# Fitting a nanobody to a DUF3617 family protein

The site on this DUF3617 family protein from Sedimenticola poses a mixed chemical problem. Its strands, helices and loops offer methionines and other nonpolar side chains, interspersed with charged and polar groups. A binder has to cover the first kind without stranding the second.

Target sequence: MLYHLTLTTILLLLSVASHAEGIKLTPGKWQIEVTSSMSMMPQPIIKKLEECITADQLSPAELMKDTGSCKVSDINSSGNKLSWKMICKHHGGEMAGSGQFTSQGSQMNGQMEMAMDLSGQKLTILNKWSGKRMGPCN

Starting nanobody (VHH) sequence: QVQLVESGGGLVQAGGSLRLSCAASGSNFDTIDFGWYRQAPGKQRDFLAVIRSDGSAYYADSVKGRFTISRDNAKNTAYLQMNSLKVEDTAVYYCAAVFQKYFPMLYWGQGTQVTVSS

Folding the sequences together gives this model.
């Protein structure tokens, strides 16, 4: 039955196309700096991370998989640019916002802005990150 | 998913001490910065202290010298030691965590009540 094989192949191709929703990065050892500015905190938080990135692209859903129940929408990707909107639920409330990344192959920059309402008190978070590829993973 | 559980709240007399705990649980932690906040009845939620994964800490001026934040990285737990408590310290105390992998975000616990009686 040739028609059953062709339908299966088409469905597999559709599944692969959905993986293209992300930012393209050169795999390797990356240094990443994250700066978080929060309206309820007087000083920004600066973190420096070192990661071995083995994938050649990252999606907003992949980047947020560890943050809990985040729903991503309005994804726009051109391979070197990515933007999205999101809503994240956790204990204490719901945060809504948007983010964007740009990549220059071995360099990347991005930001994300999120907000929630705590009984008339607006909480905002601005995350900025920049990354540089340092070489192959060891 | 990240979850925060506060404990150690309760009733204490003025001049007394109380130690709050905040245990973080979940998967795929890289680093966590912990913060403590409080909300008195009819007021906004106020920052008290933050402790970073490396142990460095920052305090609001209103609590310097009375409150001490600390952490146990092996347990993913932060503590708030509150000394010389006053009636005006009565509030719901909230733990917050900033998960530090790619998208740092602020997570809240459910809060623990602290009541200081005269």
């Amino acid at each position: 039955m040739l028609y059953h094989l062709t339908l299966t192949t088409i469905l597999l191709l559709l599944s692969v196309a959905s993986h293209a929703e992300g930012i393209k990065l050169t795999p390797g050892k990356w240094q990443i700096e994250v700066t978080s500015s929060m309206s309820m905190m007087p000083q920004p938080i600066i973190k420096k991370l070192e990661e071995c990135i083995t994938a050649d692209q990252l999606s907003p859903a992949e980047l947020m998989k560890d943050t809990g129940s985040c729903k991503v929408s309005d994804i726009n990707s051109s391979g070197n640019k990515l933007s999205w909107k999101m809503i994240c639920k956790h204990h204490g409330g719901e945060m809504a916002g948007s983010g964007q990344f740009t990549s220059q192959g071995s360099q990347m920059n991005g930001q994300m802005e999120m907000a929630m309402d705590l009984s008339g008190q607006k909480l905002t978070i601005l995350n900025k990150w920049s990354g540089k590829r340092m070489g192959p993973c060891n | 998913q990240v979850q925060l559980v506060e404990s150690g709240g309760g009733l204490v007399q003025a001049g007394g001490s109380l130690r709050l705990s905040c245990a973080a649980s979940g998967s795929n932690f890289d680093t966590i910065d912990f913060g403590w906040y409080r909300q008195a009845p009819g007021k906004q939620r106020d920052f008290l202290a933050v402790i970073r994964s490396d142990g460095s800490a920052y305090y609001a001026d209103s609590v310097k010298g009375r409150f001490t934040i600390s952490r146990d990285n092996a347990k993913n737990t932060a503590y708030l030691q509150m000394n010389s408590l006053k009636v005006e310290d009565t509030a719901v105390y909230y733990c917050a965590a900033v998960f530090q992998k790619y998208f740092p975000m602020l997570y809240w616990g459910q809060g623990t009540q602290v009541t200081v009686s005269s």

Numbering runs sequentially along each chain, without an antibody numbering scheme. All structures and binding effects here are computed predictions rather than laboratory measurements.

## Step 1: Asp33 to Ala and Tyr102 to Ser

Replacing Asp33 in CDR1 with Ala and Tyr102 in CDR3 with Ser probably lowers affinity, according to the model. Ala33 touches target Ile45 but cannot keep the salt bridge to Lys47. Ser102 retains only Leu63 of the tyrosine's target partners, losing Ile32 and Glu51. Either loss could be responsible, and the starting design stays.

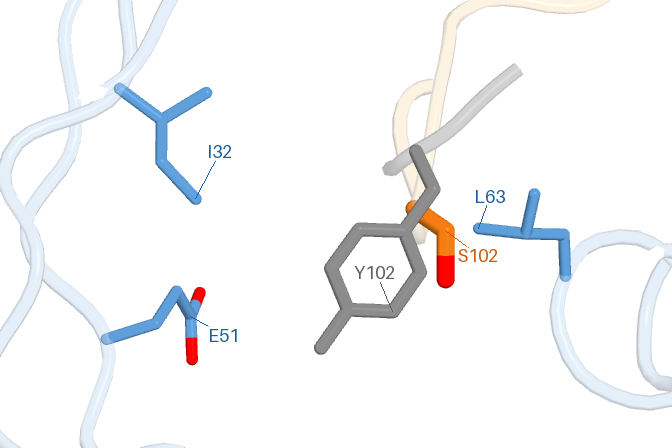
Tyr102 to Ser beside target Ile32, Glu51 and Leu63, with the old side chain gray, the new one orange and the target blue. Each close-up shows one of several predicted models, with close polar atoms joined by dashes; the text follows the consensus of the predictions, so the two can differ.

## Step 2: Gln100 to Trp

With Trp for Gln100 in CDR3, predicted affinity is similar to the starting design's. The indole keeps the contact with target Lys47 and adds Ser36 and Ile45, but binder Pro104 loses its backbone hydrogen bond to target Asn127. Gain and loss may cancel, and Gln100 remains.

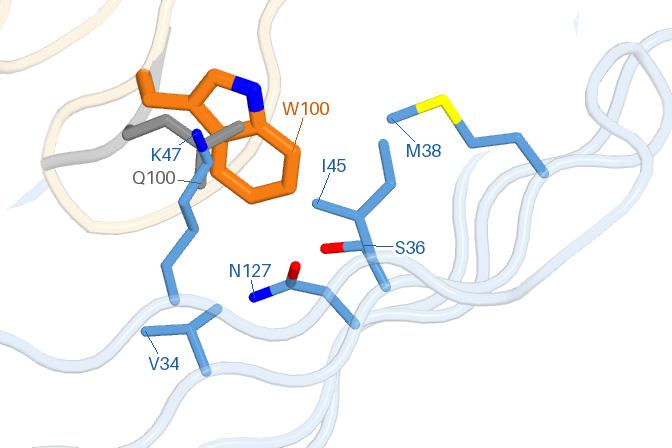
Gln100 to Trp near target Ser36, Ile45, Lys47 and Asn127.

## Step 3: Tyr102 to Leu and Pro104 to Asn

If Tyr102 becomes Leu and Pro104 becomes Asn, both in CDR3, no change in binding is expected. Leu102 keeps target Ile32 and exchanges Glu51 and Leu63 for Trp129, while Asn104 holds Asn127 but leaves Val34. The pose shifts, breaking binder Asp33's salt bridge and forming framework hydrogen bonds, which may compensate. Neither replacement is kept.

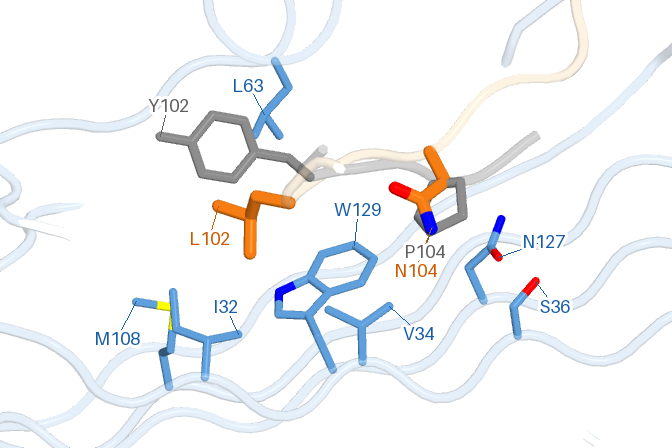
Tyr102 to Leu and Pro104 to Asn near target Ile32, Val34, Asn127 and Trp129.

## Step 4: Asp33 to Glu

The Asp33 to Glu variant's affinity is estimated to be below that of the best design so far, still the original. Despite carrying the same charge, Glu33 loses the salt bridge to target Lys47 and only grazes Met41 and Ile45. The extra methylene seems to misplace the carboxylate, so Asp33 stays.

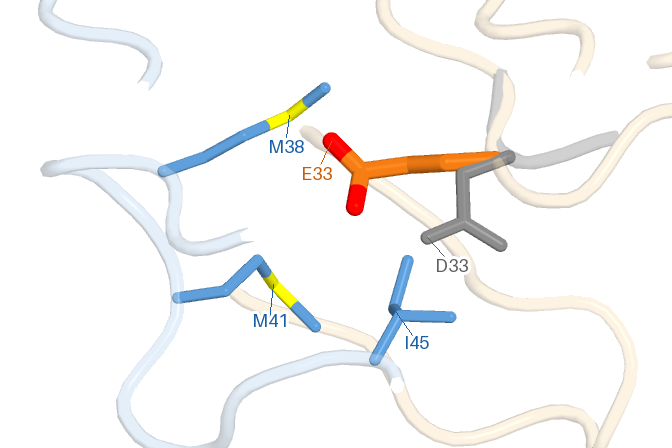
Asp33 to Glu near target Met38, Met41 and Ile45, with the old binder superimposed on the new pose.

## Step 5: Phe103 to Val and Leu106 to Val

In the model, replacing both Phe103 and Leu106 in CDR3 with Val probably raises affinity. Val103 keeps target Leu63, Met64 and Met112 and gains Thr67, giving up Trp84, Phe101 and Trp129. Val106 still rests on target Met38 but loses a backbone hydrogen bond to His90.

The smaller side chains may let the loop settle differently: binder Gln100 now hydrogen-bonds to target Ser36, and Tyr102 takes over the backbone bond to Asn127 from Pro104. Both replacements are carried forward, their separate contributions unresolved.

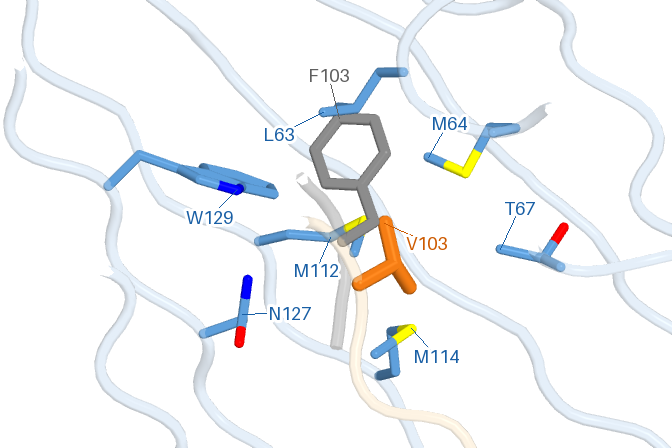
Phe103 to Val among target Leu63, Met64, Thr67, Met112 and Trp129.

## Step 6: Ser53 to Pro and Gln100 to Asn

With Ser53 to Pro in CDR2 and Gln100 to Asn, computed affinity is similar to that of the best design so far. Proline cannot supply the serine's hydrogen bond to target Lys47. The shorter Asn100 loses target Val34 but still touches Lys47 and bonds to Ser36, which may suffice. The step 5 design stands.

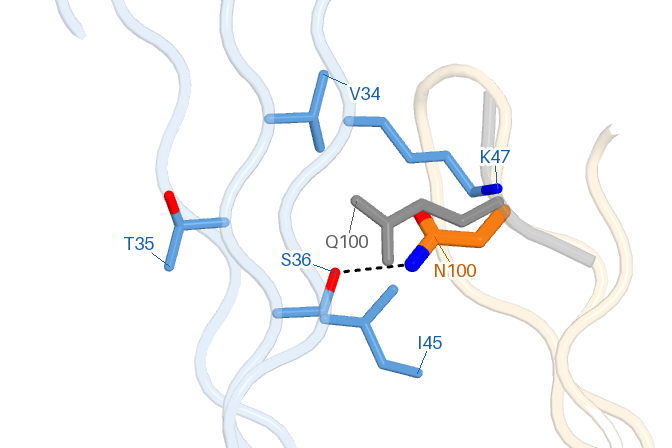
Gln100 to Asn near target Val34, Ser36 and Lys47.

## Step 7: Lys101 to Arg

If Arg replaces Lys101 in CDR3, binding is predicted to improve. Lysine forms a salt bridge with target Glu51; arginine keeps it and also pairs with Asp66. Its broad guanidinium group can donate hydrogen bonds in several directions, which plausibly suits these neighboring acids. Arg101 is carried forward.

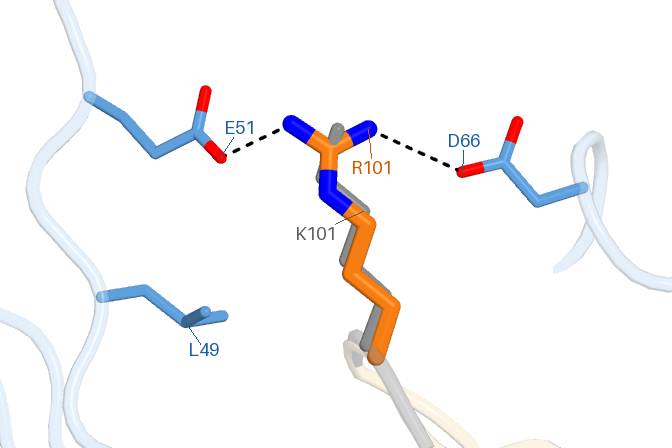
Lys101 to Arg near target Leu49, Glu51 and Asp66.

## Step 8: Val103 to Thr and Tyr107 to Phe

The variant with Val103 to Thr and Tyr107 to Phe, both in CDR3, has an estimated affinity close to that of the best design so far. Threonine, shaped much like valine, keeps target Met64, Thr67 and Met112, though not Met114. Phe107 lies against target His90 as tyrosine does, suggesting that the hydroxyl is dispensable. Neither is adopted.

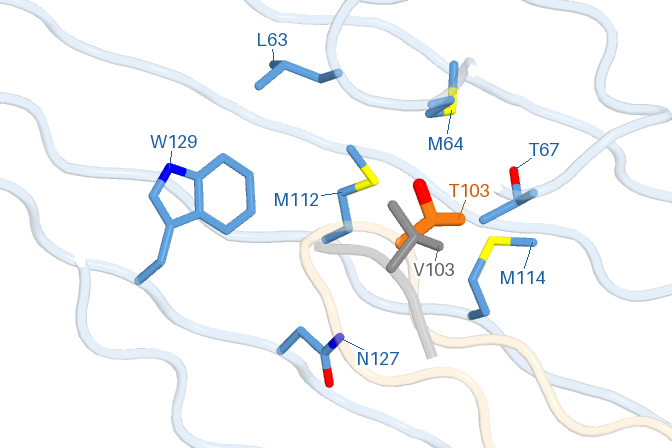
Val103 to Thr among target Met64, Thr67, Met112 and Met114.

## Step 9: Ser53 to Leu

Per the model, Ser53 to Leu probably lowers affinity sharply. The hydrogen bond to target Lys47 disappears, and leucine finds no lasting partner. Framework residues Tyr37 and Arg45 also lose hydrogen bonds to target Met40 and Gln121. The bulkier side chain may disturb how the whole nanobody sits, and Ser53 stays.

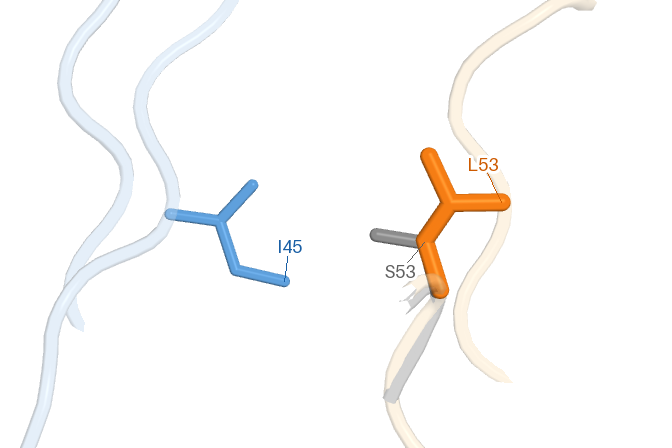
Ser53 to Leu near target Ile45, with the old binder superimposed on the new pose.

## Step 10: Ser53 to Ala

For Ser53 to Ala, predicted affinity is about level with the best design so far. Alanine also gives up the bond to target Lys47 and makes no stable contact, but the remaining interface holds. Leucine's penalty therefore seems to come from bulk rather than the missing hydroxyl. The step 7 design continues.

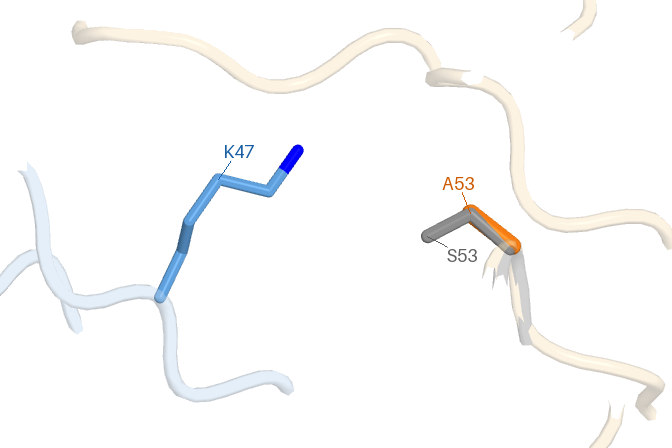
Ser53 to Ala beside target Lys47.

## Step 11: Pro104 to Leu

If Pro104 is replaced with Leu, the prediction is improved binding. Proline touches target Ser36, Met114 and Asn127; leucine keeps Ser36, trades Met114 for Ile125 and makes a backbone hydrogen bond to Asn127. Binder Gln100 gains a backbone bond to target Lys47, while CDR2 loses some contacts.

Asn104 also bonded to Asn127 in step 3 without a net gain, so leucine's nonpolar reach may be what helps. Leu104 is carried forward.

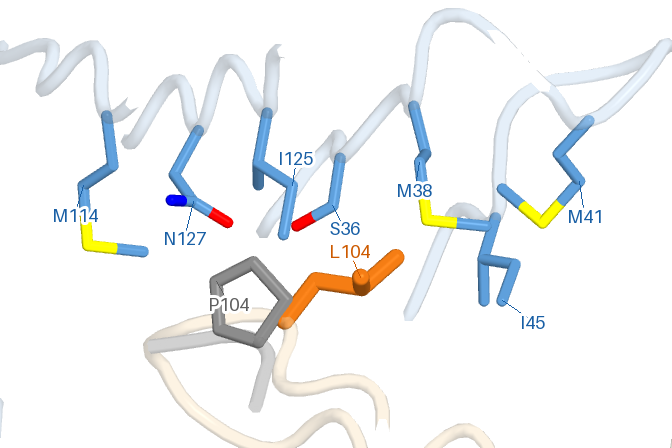
Pro104 to Leu near target Ser36, Met114, Ile125 and Asn127.

## Step 12: Val103 to Phe

Returning Val103 to Phe gives an estimated affinity below that of the best design so far. Valine now touches only target Met112, and the ring adds Met64, Thr67, Met114 and Asn127. Yet binder Gln100 loses its backbone bond to target Lys47. In keeping with step 5, bulk here seems to unseat the neighboring loop. Val103 remains.

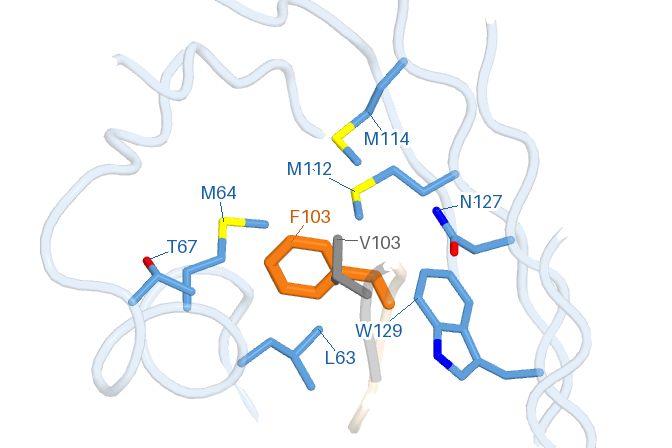
Val103 to Phe among target Met64, Thr67, Met112, Met114 and Asn127.

## Step 13: Tyr58 to Arg

According to the model, Tyr58 to Arg in CDR2 probably leaves affinity unaltered. The ring's contact with target Pro42 gives way to packing and a hydrogen bond with Gln43. This target loop apparently accepts either chemistry, and Tyr58 is retained.

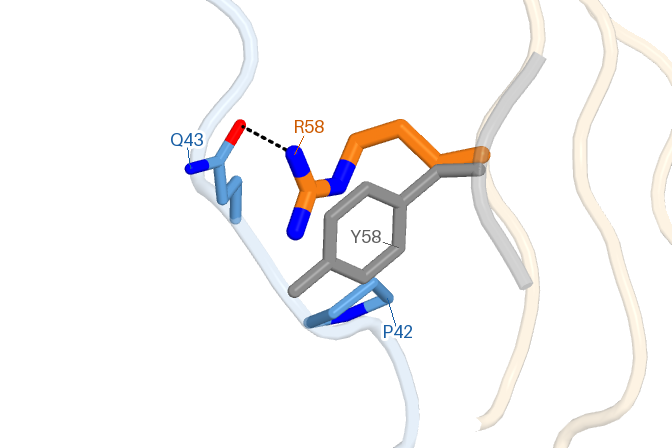
Tyr58 to Arg beside target Pro42 and Gln43.

## Step 14: Arg52 to Leu and Ser53 to Thr

With Arg52 to Leu and Ser53 to Thr in CDR2, computed affinity is lower than for the best design so far. Arg52 merely brushes target Met41, Gln43, Pro44 and Ile45, whereas Leu52 settles against Ile45. Neither Ser53 nor Thr53 holds a contact. Binder Asp33 regains its salt bridge, but Gln100 loses packing on target Ser36 and its backbone bond to Lys47. The local contacts do not explain the decline, and both replacements are dropped.

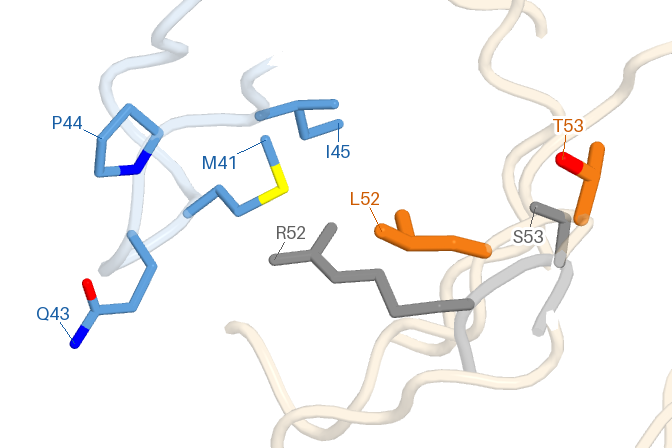
Arg52 to Leu and Ser53 to Thr near target Met41, Gln43, Pro44 and Ile45.

## Step 15: Arg101 to Gly and Tyr102 to Phe

If Arg101 becomes Gly and Tyr102 becomes Phe, binding is expected to suffer. Glycine forfeits the salt bridges to target Glu51 and Asp66. Phe102 keeps target Ile32, Leu63 and the backbone bond to Trp129, but loses Leu49 and the tyrosine's hydrogen bond to Glu51. Leaving the acids without these partners is a likely cause, though the replacements cannot be separated. Neither is kept.

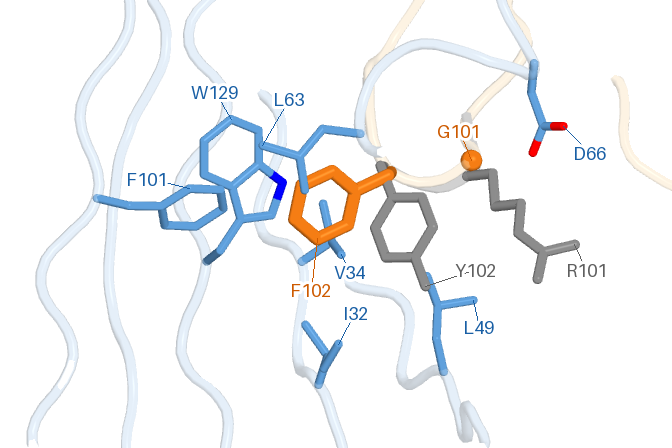
Arg101 to Gly and Tyr102 to Phe near target Ile32, Leu49, Leu63, Asp66 and Trp129.

## What this target wants from a binder

The best design overall comes from step 11 and carries Lys101 to Arg, Phe103 to Val, Pro104 to Leu and Leu106 to Val. It is predicted to bind far better than the start, with a confidently modelled interface.

Final sequence: QVQLVESGGGLVQAGGSLRLSCAASGSNFDTIDFGWYRQAPGKQRDFLAVIRSDGSAYYADSVKGRFTISRDNAKNTAYLQMNSLKVEDTAVYYCAAVFQRYVLMVYWGQGTQVTVSS

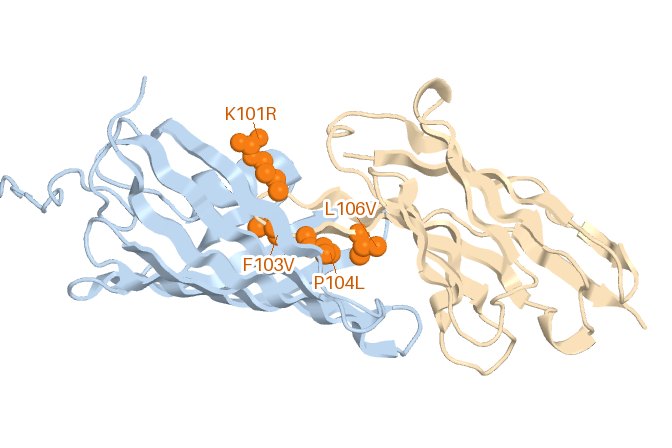
The final complex, with the target pale blue, the binder pale orange and side chains that differ from the start shown as orange spheres.

CDR3 carries most of the interface. The predictions favor Arg101 against target Glu51 and Asp66, a sizable residue such as Tyr102 over target Ile32 and Leu63, a compact side chain at 103 against Met112, and a nonpolar Leu104 reaching Ile125 while its backbone bonds to Asn127. Val106 covers target Met38, and a ring at 107 meets His90. Framework Tyr37, Arg45, Phe47 and Trp108, never varied, cover target Met40, Pro42 and Leu118.

Binder positions 58 and 100 appear more tolerant. The predictions argue against Leu at 53, Phe at 103, Glu at 33, and stripping the charge and hydroxyl from 101 and 102 together. Extra contact at a single position is not enough, because the model seems to favor side chains that also let their neighbors stay seated.